# Reviewing an antibody interface with a Streptomyces dehydratase

The target was 4a-hydroxytetrahydrobiopterin dehydratase from an unclassified Streptomyces, possibly a single domain of the full protein.

Target sequence: MPSEPLSQKEIEDRLRELPGWSFEDDRIHRTYRLGSHRAAGAFVAHVCVVQDELNHHSDLTLGYDTVRLAVNSHDAGGRVTEKDFALAERVQALAPAHGAH

The binder was an antibody Fv with a heavy chain (HC) and a light chain (LC).

Starting design: VH: DVQLQESGPSLVKPSQTLSLTCSVTGDSIEDFSWSWIRKFPGNRLEYMGYVHSDGSTYYNPSLKSRISITRDTSKNQYYLDLNSVTTEDTATYYCANRFLRYWGQGTLVTVSA VL: DIVLTQSPATLSVTPGNSVSLSCRASQSVNGSVHWYQQKSHESPRLLIKYVDVRASGIPSRFRGRGRGTRFRLSINSVETEDFGMYFCQQEDDNLYTFGGGTKLEIK

Modelled complex:
Amino acid sequence: MPSEPLSQKEIEDRLRELPGWSFEDDRIHRTYRLGSHRAAGAFVAHVCVVQDELNHHSDLTLGYDTVRLAVNSHDAGGRVTEKDFALAERVQALAPAHGAH
Amino acid sequence: DVQLQESGPSLVKPSQTLSLTCSVTGDSIEDFSWSWIRKFPGNRLEYMGYVHSDGSTYYNPSLKSRISITRDTSKNQYYLDLNSVTTEDTATYYCANRFLRYWGQGTLVTVSA
Amino acid sequence: DIVLTQSPATLSVTPGNSVSLSCRASQSVNGSVHWYQQKSHESPRLLIKYVDVRASGIPSRFRGRGRGTRFRLSINSVETEDFGMYFCQQEDDNLYTFGGGTKLEIK
């Protein structure tokens, strides 16, 4: 069954528990800062593992000491769904172990 | 914060329609999707269906011919109607949002002659 | 439909000891498995979302893990407030299904 898009209010409600994540241009996104380029690379590697486990992938950008994620659901017409929040919640929970801010 | 409260009869006779109301406070119901869940006496939980924020509905195929979920946005309420009940429909009925983050307290409905 | 089978049906434990509850899916589930606690006369309470993410306010003694068809909820050093029913739930399919539950009771 297809994933149904979340309403604006549902997205806002879910973002209240995800500090640092924002909704813009039909995507949720966040930039994490890390203590070094090596730490940012390790964080990206862990994020890739989570994305493969969920079979749901973001636009993932590694900078020098930053990692940016931006995601929506193509099978829902490029809108935000529960699957995007599953990814955001998993990444947010693993970020402290990497020192990601 | 969102709060949900079920109301309706506690006893329904076989072959009748079970009708429940969920009253929602803290948010406007047109902004969210809302569901009904029931828990049978043996602790089995069943997801019954939901009404989407756009007003469309989705029903558990096992209930499709008997179930209706509707809403009244002016009263901030949504409703469950389950037709042609039998004693096997005896359960505690919960209202909740679609993704089960907010739950009502539940109401026991007994179907008995 | 994705069938979730929980085991054991009942788990007796002395407070202070640790337990692990099992949830097995009839087919692979892509990380949308959640765990609920339900105490007597209460509605279900979300404990763990997305396999291993604790919901807000949930003590660190509750931990989830798993992938594919096998999922577990661990409770380290069980406290007296932890007794009750535990359900796993999947939302990888639009028709949500629940496990049959595990009752955690005092030994």

The site combined the target's N-terminal loop, M1 to S7, with a highly charged helical face. One stretch of helix supplied K9, E10, D13, R14 and E17, another supplied E82, A86, E89 and R90, and L54 lay at the edge.

Binder residues carry HC or LC throughout, and residues without a chain label belong to the target. Numbering runs sequentially along each chain and follows no antibody convention. All structures and binding changes came from a model's predictions, and none was measured. Each trial was compared with the parent sequence, meaning the best design at that point.

## HC CDR3 and its surroundings

In trial 1, the binder carrying HC R98F/LC Y50T was predicted to underperform the parent sequence by a wide margin. HC R98 had formed a salt bridge with E4, while LC Y50, in CDR2, had hydrogen-bonded to R14 and E82 and rested against A86, E89 and R90. Phenylalanine has no charge and threonine lacks tyrosine's reach, so either change could have been costly. The variant could not be placed reliably on the target.

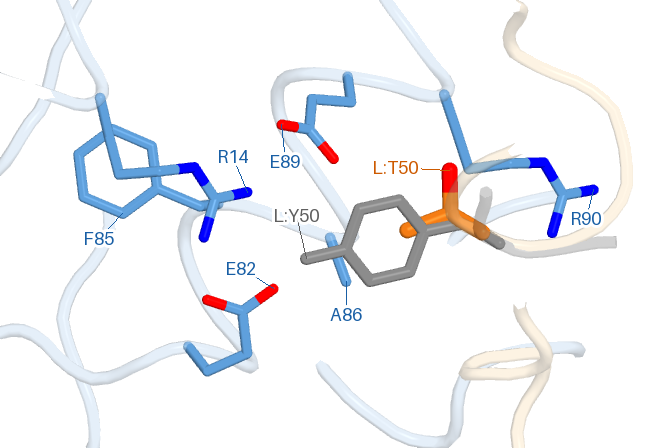
LC Y50T near target R14, E82, E89 and R90, with the old side chain gray, the new one orange and target residues blue. Here and below, any dashes link polar atoms that lie close in one sampled model; the description keeps to bonds found in a majority of the models.

Trial 2, HC R98E/LC G31A, hurt predicted binding badly. The first change reversed the charge that had paired with E4, and the second added a methyl group where LC CDR1 had grazed L54. Repulsion from E4 was a plausible cause, but no dependable complex emerged to check it against.

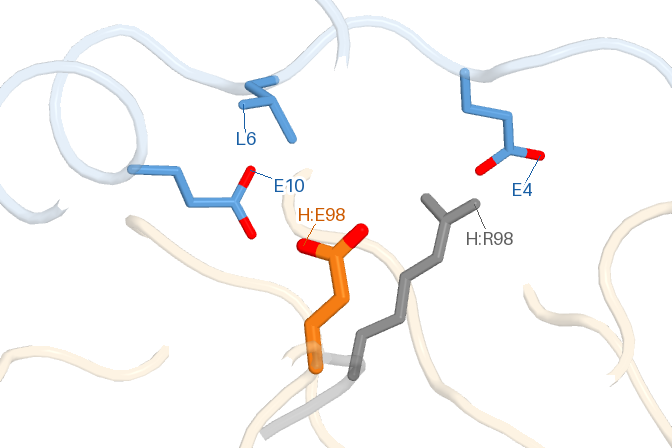
HC R98E, superimposed on the parent's pose, near target E4, L6 and E10.

For trial 3, HC R98Y/HC Y102L, the prediction was weaker binding than the parent sequence. HC Y98 lay against M1 in place of the salt bridge to E4, and HC L102 gave up a hydrogen bond to D13. M1 also gained contact with HC Y47 and lost it with LC N94. The new packing apparently did not make up for the polar contacts removed.

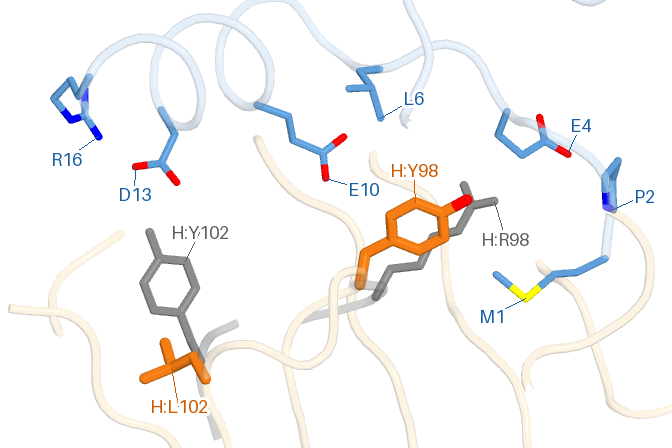
HC R98Y/HC Y102L with target M1, E4, E10 and D13.

Against the parent sequence, HC Y58L/HC R101Q lost on predicted binding in trial 4. HC Y58, in CDR2, had leaned on M1, and HC R101 had sat near the similarly charged R14. Neither replacement kept a consistent contact. Any relief of repulsion seemed to be outweighed, perhaps by the loss of the aromatic ring beside M1.

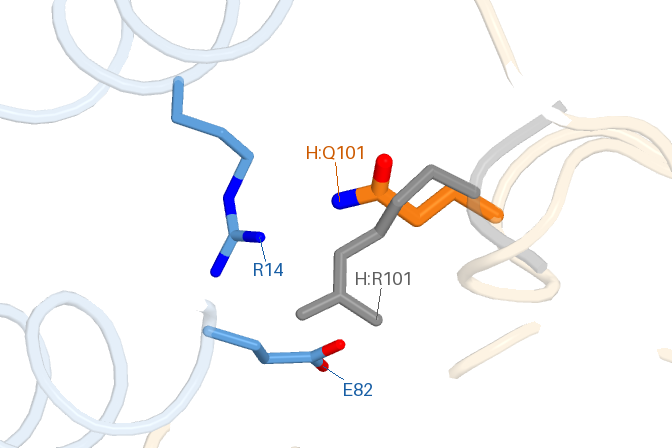
HC R101Q with target R14 and E82.

With HC F32N/HC Y102W built in for trial 5, the binder was expected to be a looser partner. HC F32, in CDR1, had covered K9, E10 and D13, whereas asparagine reached only E10. HC W102 merely brushed D13, where tyrosine had made a hydrogen bond. HC D27 gained a salt bridge to K9 but also approached the acidic D13. Poorer coverage of this helix probably contributed.

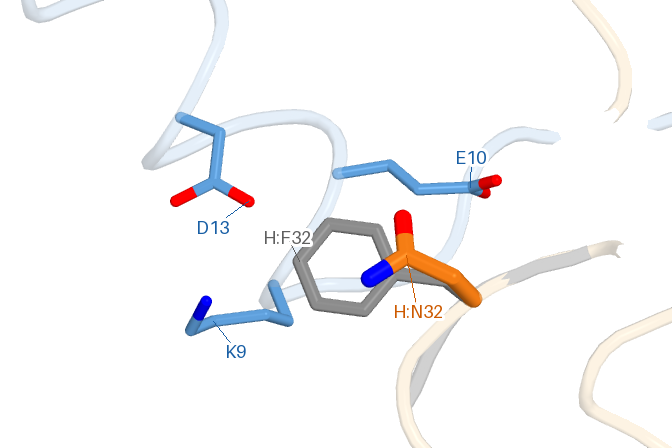
HC F32N beside target K9, E10 and D13.

## The CDR1 loops and LC CDR2

In trial 6, the binder carrying LC N30T/LC Y50L fell far short of the parent sequence in modelled binding. LC T30 only skimmed E53 and L54, where asparagine had packed against L54. LC L50 still met A86, E89 and R90 but lost the hydrogen bonds to R14 and E82. This suggested that hydrophobic packing alone could not replace the tyrosine, although the two changes were not separated.

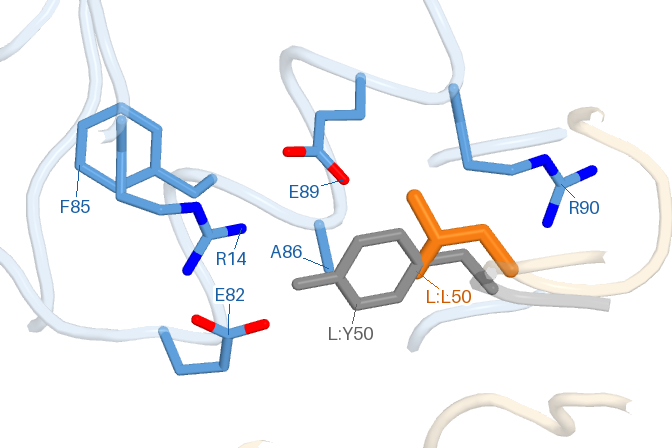
LC Y50L among target R14, E82, A86, E89 and R90.

Trial 7, HC D31W/LC Y50D, was predicted to harm binding severely. HC D31 had lain against K9 and hydrogen-bonded to S7 through its backbone. Tryptophan added bulk there, while LC D50 put an acid where the ring had met E82 and E89. Crowding and repulsion were both possible, but the model found no trustworthy arrangement.

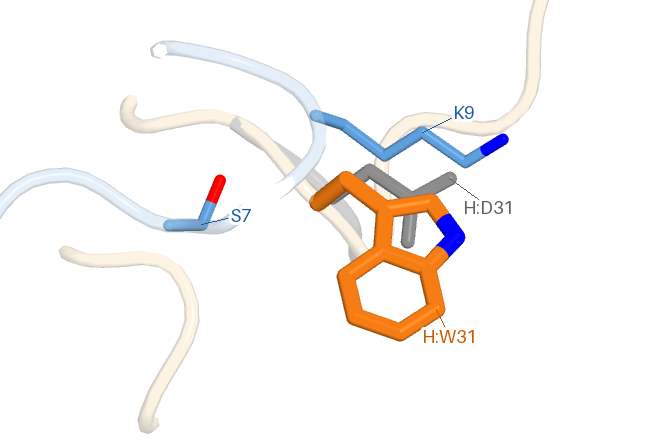
HC D31W, overlaid on the parent's pose, near target S7 and K9.

For trial 8, HC S33N/LC N30L, computed binding was greatly weakened. The backbone of HC S33 had hydrogen-bonded to E10, and LC N30 had contacted L54. A backbone bond can survive a substitution in principle, but a larger side chain may have displaced the loop. With the variant's placement uncertain, the contacts did not settle the cause.

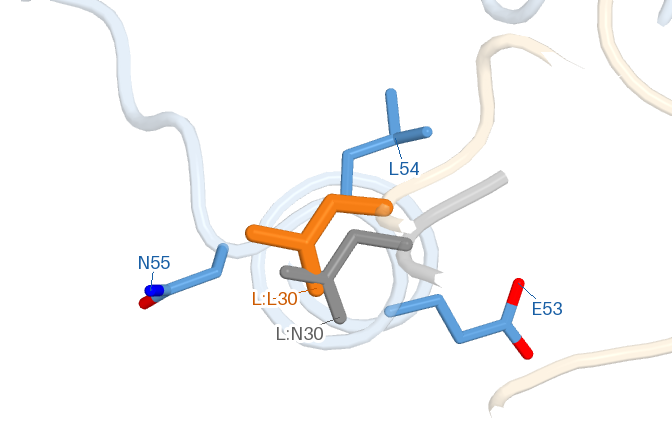
LC N30L near target E53, L54 and N55.

Against the parent sequence, HC D31E/HC F99R was predicted to lose heavily in trial 9. The first change kept the acid beside K9 and lengthened it. The second put a flexible, charged side chain where the HC CDR3 phenylalanine had packed against L6 and E82. That seemed the more disruptive change, though no reliable complex was available to confirm it.

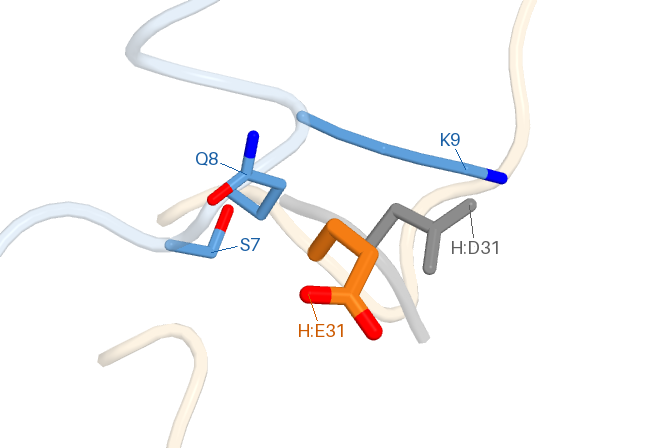
HC D31E with target S7, Q8 and K9.

## The CDR3 loops at the target's N terminus

With HC T57I/LC E91Y introduced in trial 10, the binder was expected to be a tighter partner, and both changes were carried forward. LC E91, in CDR3, had sat close to E82, so tyrosine plausibly relieved repulsion between the acids while only lightly touching S3 and E4. HC position 57 made no lasting contact before or after. Hydrogen bonding around E4 also shifted: HC Y50 lost its bond, HC Y58 gained one, and HC R98 reached the E4 backbone.

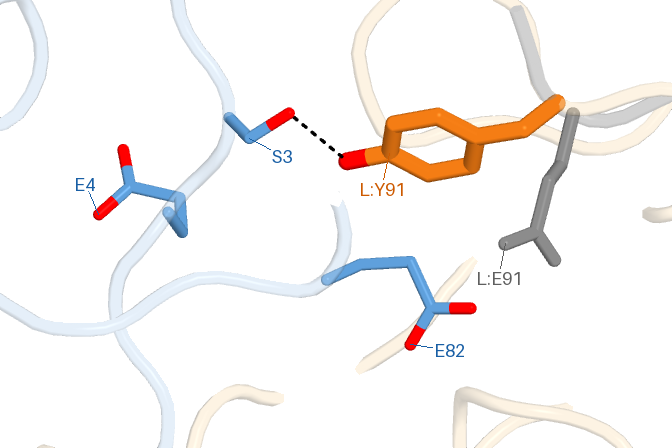
LC E91Y with target S3, E4 and E82.

In trial 11, the binder carrying HC F99V/LC Y91L was predicted to underperform the new parent sequence. Valine gave up the packing against L6 and E82, retaining only glancing contact with R14 and E82, and LC L91 had no regular partner. The hydrogen bonds from HC R98 to E4 and HC Y102 to D13 also disappeared. The smaller side chains probably filled this region less well than the rings had.

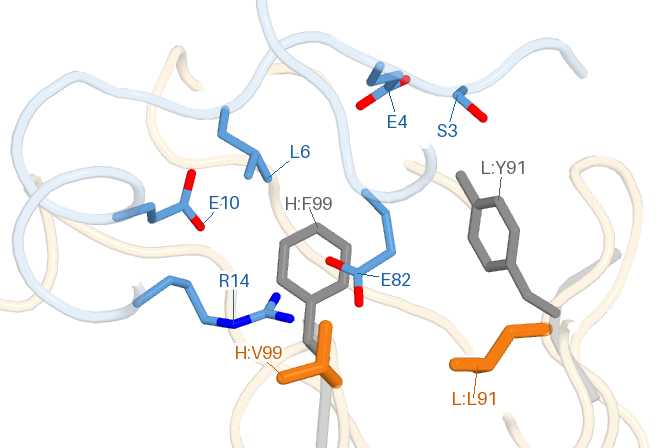
HC F99V/LC Y91L near target S3, E4, L6, R14 and E82.

Trial 12, HC R98G/LC D52L, helped predicted binding and became the parent sequence. HC R98 had by then been bonding to the E4 backbone, and glycine left just a faint contact with M1. HC Y50 settled against M1 and took over the E4 contacts from HC Y58, while HC R101 no longer sat close to R14. In LC CDR2, leucine replaced a salt bridge to R90 with packing against the same residue.

Glycine may have left room for the target's N terminus that phenylalanine, glutamate and tyrosine had not. Those earlier trials had a different parent and different accompanying changes, however, so the gain could not be assigned to glycine alone.

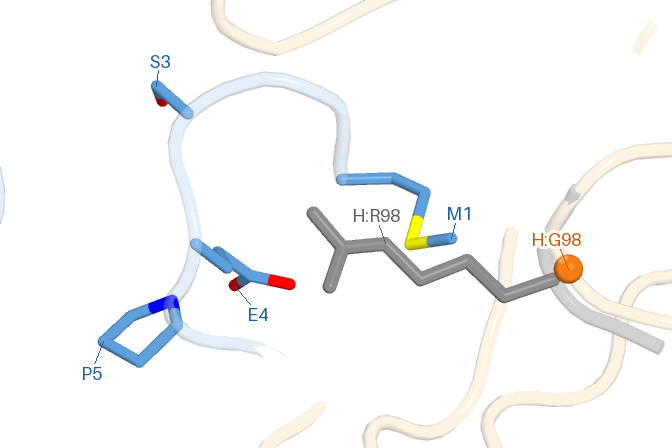
HC R98G beside target M1, S3, E4 and P5.

## HC CDR2 and CDR1 along the N-terminal segment

For trial 13, HC Y50H/HC S53K, the prediction was much weaker binding. HC Y50 had packed against and hydrogen-bonded to both M1 and E4, whereas histidine scarcely reached E4. HC K53 made new contacts, including a salt bridge to E10 and a bond to the P5 backbone. Yet HC S33 and HC H52 lost their bonds to those same residues, and LC Y91 lost contact with P2. The lysine may simply have displaced existing interactions.

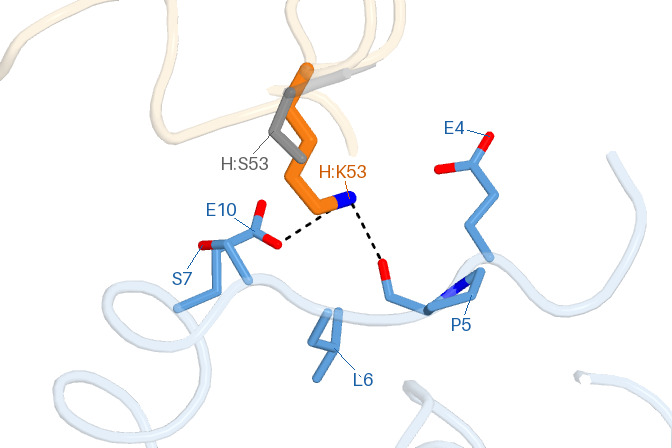
HC S53K with target P5, L6, S7 and E10.

Against the parent sequence, HC D31G/HC Y50D lost by a large margin in trial 14's binding prediction. Glycine removed an acid that now formed a salt bridge with K9. Aspartate replaced the ring that had held M1 and E4, and could have repelled E4. Both explanations remained tentative because the variant's binding geometry was unresolved.

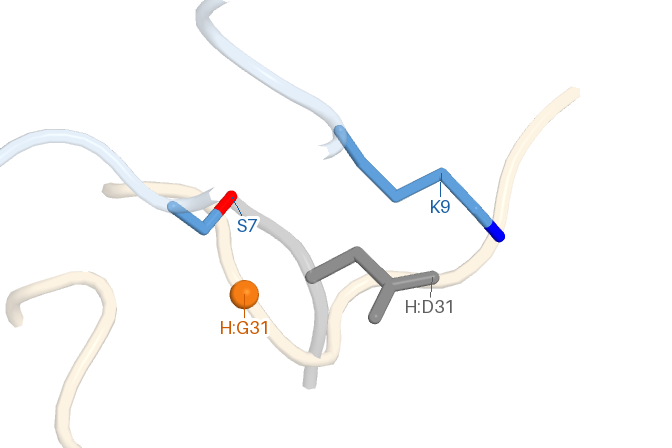
HC D31G, placed on the parent's pose, beside target S7 and K9.

## The helical face

With LC L52D/LC V53E/LC D92I engineered in for trial 15, the binder was expected to be a far looser partner. LC L52 and LC V53 had both rested on R90, and LC D92 had grazed P2. No credible complex emerged. Aspartate at LC position 52 had been compatible with the starting interface, but two adjacent acids may have sacrificed packing and been repelled by E89.

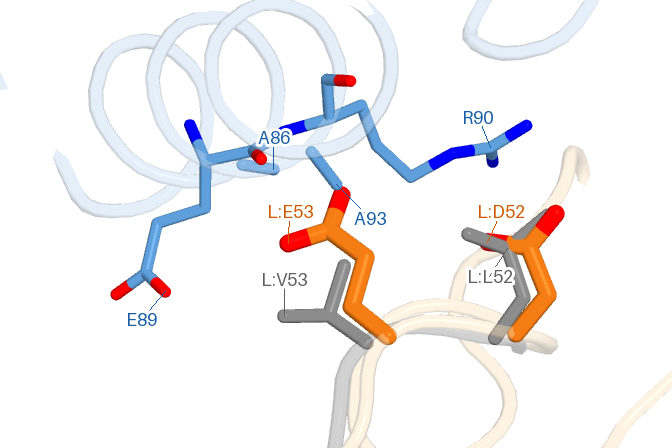
LC L52D/LC V53E, superimposed on the parent's pose, near target A86, E89, R90 and A93.

In trial 16, the binder carrying HC R101W/LC Y50D was predicted to perform far below the parent sequence. HC R101 had by now formed a salt bridge with E17, which tryptophan could not reproduce. Aspartate again removed the LC tyrosine linking R14 to the helix bearing E82. Either loss could explain the result, and the new contacts could not be modelled with confidence.

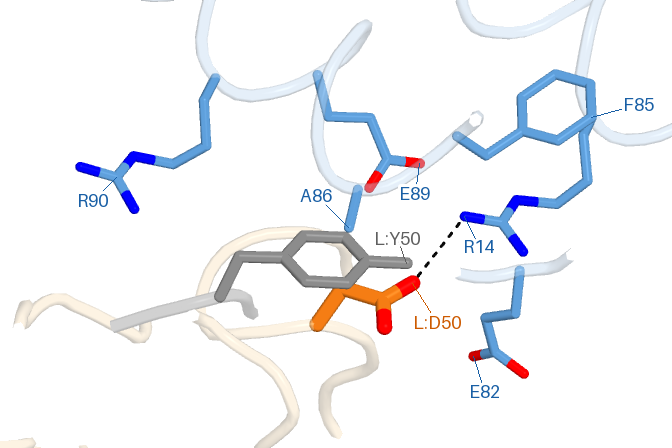
LC Y50D among target R14, E82, F85 and E89.

Trial 17, HC F32V/LC D92N, sharply reduced predicted binding. HC F32 had spanned K9, E10 and D13, while LC D92 had hardly engaged P2. Loss of the ring was the likelier cause, consistent with trial 5, although the variant yielded no dependable structure for the complex.

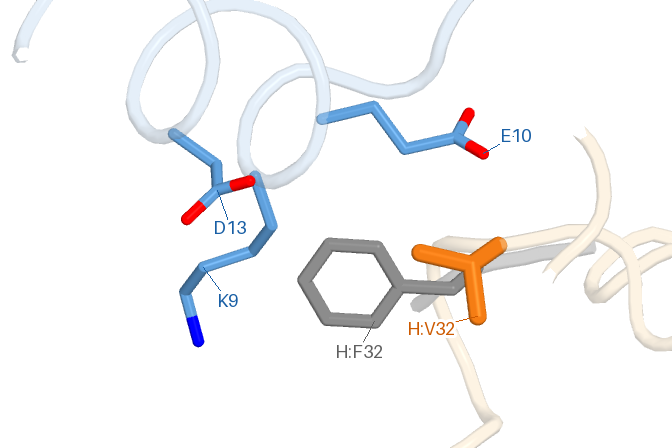
HC F32V, overlaid on the parent's pose, with target K9, E10 and D13.

## The edge of HC CDR2

For trial 18, HC D54S/HC S56N/LC V33L, predicted binding improved on the parent sequence, and all three changes were kept. HC position 54 and LC position 33 had no persistent target contact before or after, and HC position 56 continued to brush E4. HC S53 gained a hydrogen bond to E10, while HC Y50 let go of E4. Removing an acid near an acidic surface, or subtly reshaping the loop, may have helped, but the changed residues' own contacts did not explain the gain.

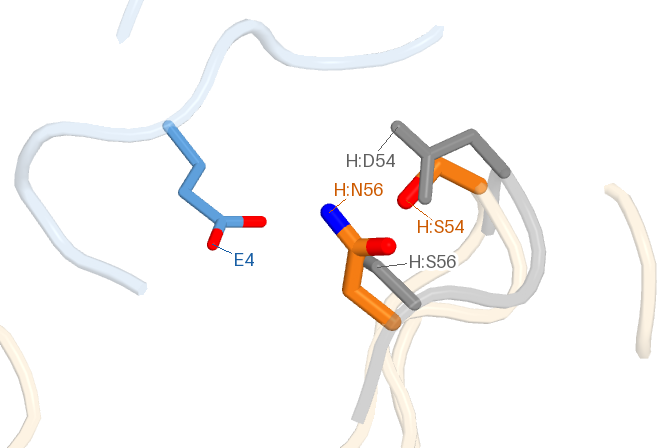
HC D54S/HC S56N with target E4.

## The interface as a whole

The best design came from trial 18 and carried HC D54S/HC S56N/HC T57I/HC R98G together with LC V33L/LC D52L/LC E91Y. It was predicted to bind far better than the starting design, and its interface was modelled with confidence.

Final design: VH: DVQLQESGPSLVKPSQTLSLTCSVTGDSIEDFSWSWIRKFPGNRLEYMGYVHSSGNIYYNPSLKSRISITRDTSKNQYYLDLNSVTTEDTATYYCANGFLRYWGQGTLVTVSA VL: DIVLTQSPATLSVTPGNSVSLSCRASQSVNGSLHWYQQKSHESPRLLIKYVLVRASGIPSRFRGRGRGTRFRLSINSVETEDFGMYFCQQYDDNLYTFGGGTKLEIK

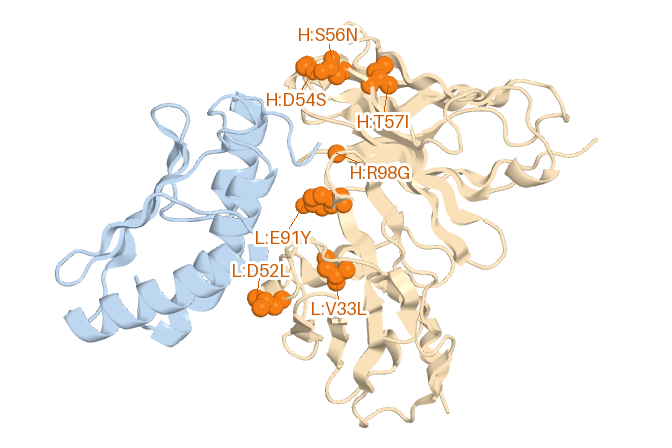
The final complex, with the target pale blue, the binder pale orange and side chains that differ from the start as orange spheres.

On the helical face, the predictions favored aromatic side chains despite the target's many charges. LC Y50 combined packing with hydrogen bonds to R14 and E82, HC F32 covered K9, E10 and D13, and HC F99 met M1, L6 and E82. Around them, HC R101 paired with E17, LC K49 paired with E17 and E89, and the aliphatic LC L52 and LC V53 rested on R90.

Along the N-terminal segment, they favored HC Y50 and LC Y96 against M1, HC H52 bonding to E4 and P5, and the neutral LC Y91 touching P2 and bonding to E82. HC D31 sat beside S7 and K9, the small HC S33 and HC S53 bonded to E10, and glycine suited HC position 98 in this setting.

The predictions disfavored variants that removed the central rings, put acids close to E4, E82 or E89, or enlarged the serines beside E10. Because every trial combined changes, these preferences rested on patterns across variants and were not isolated position by position.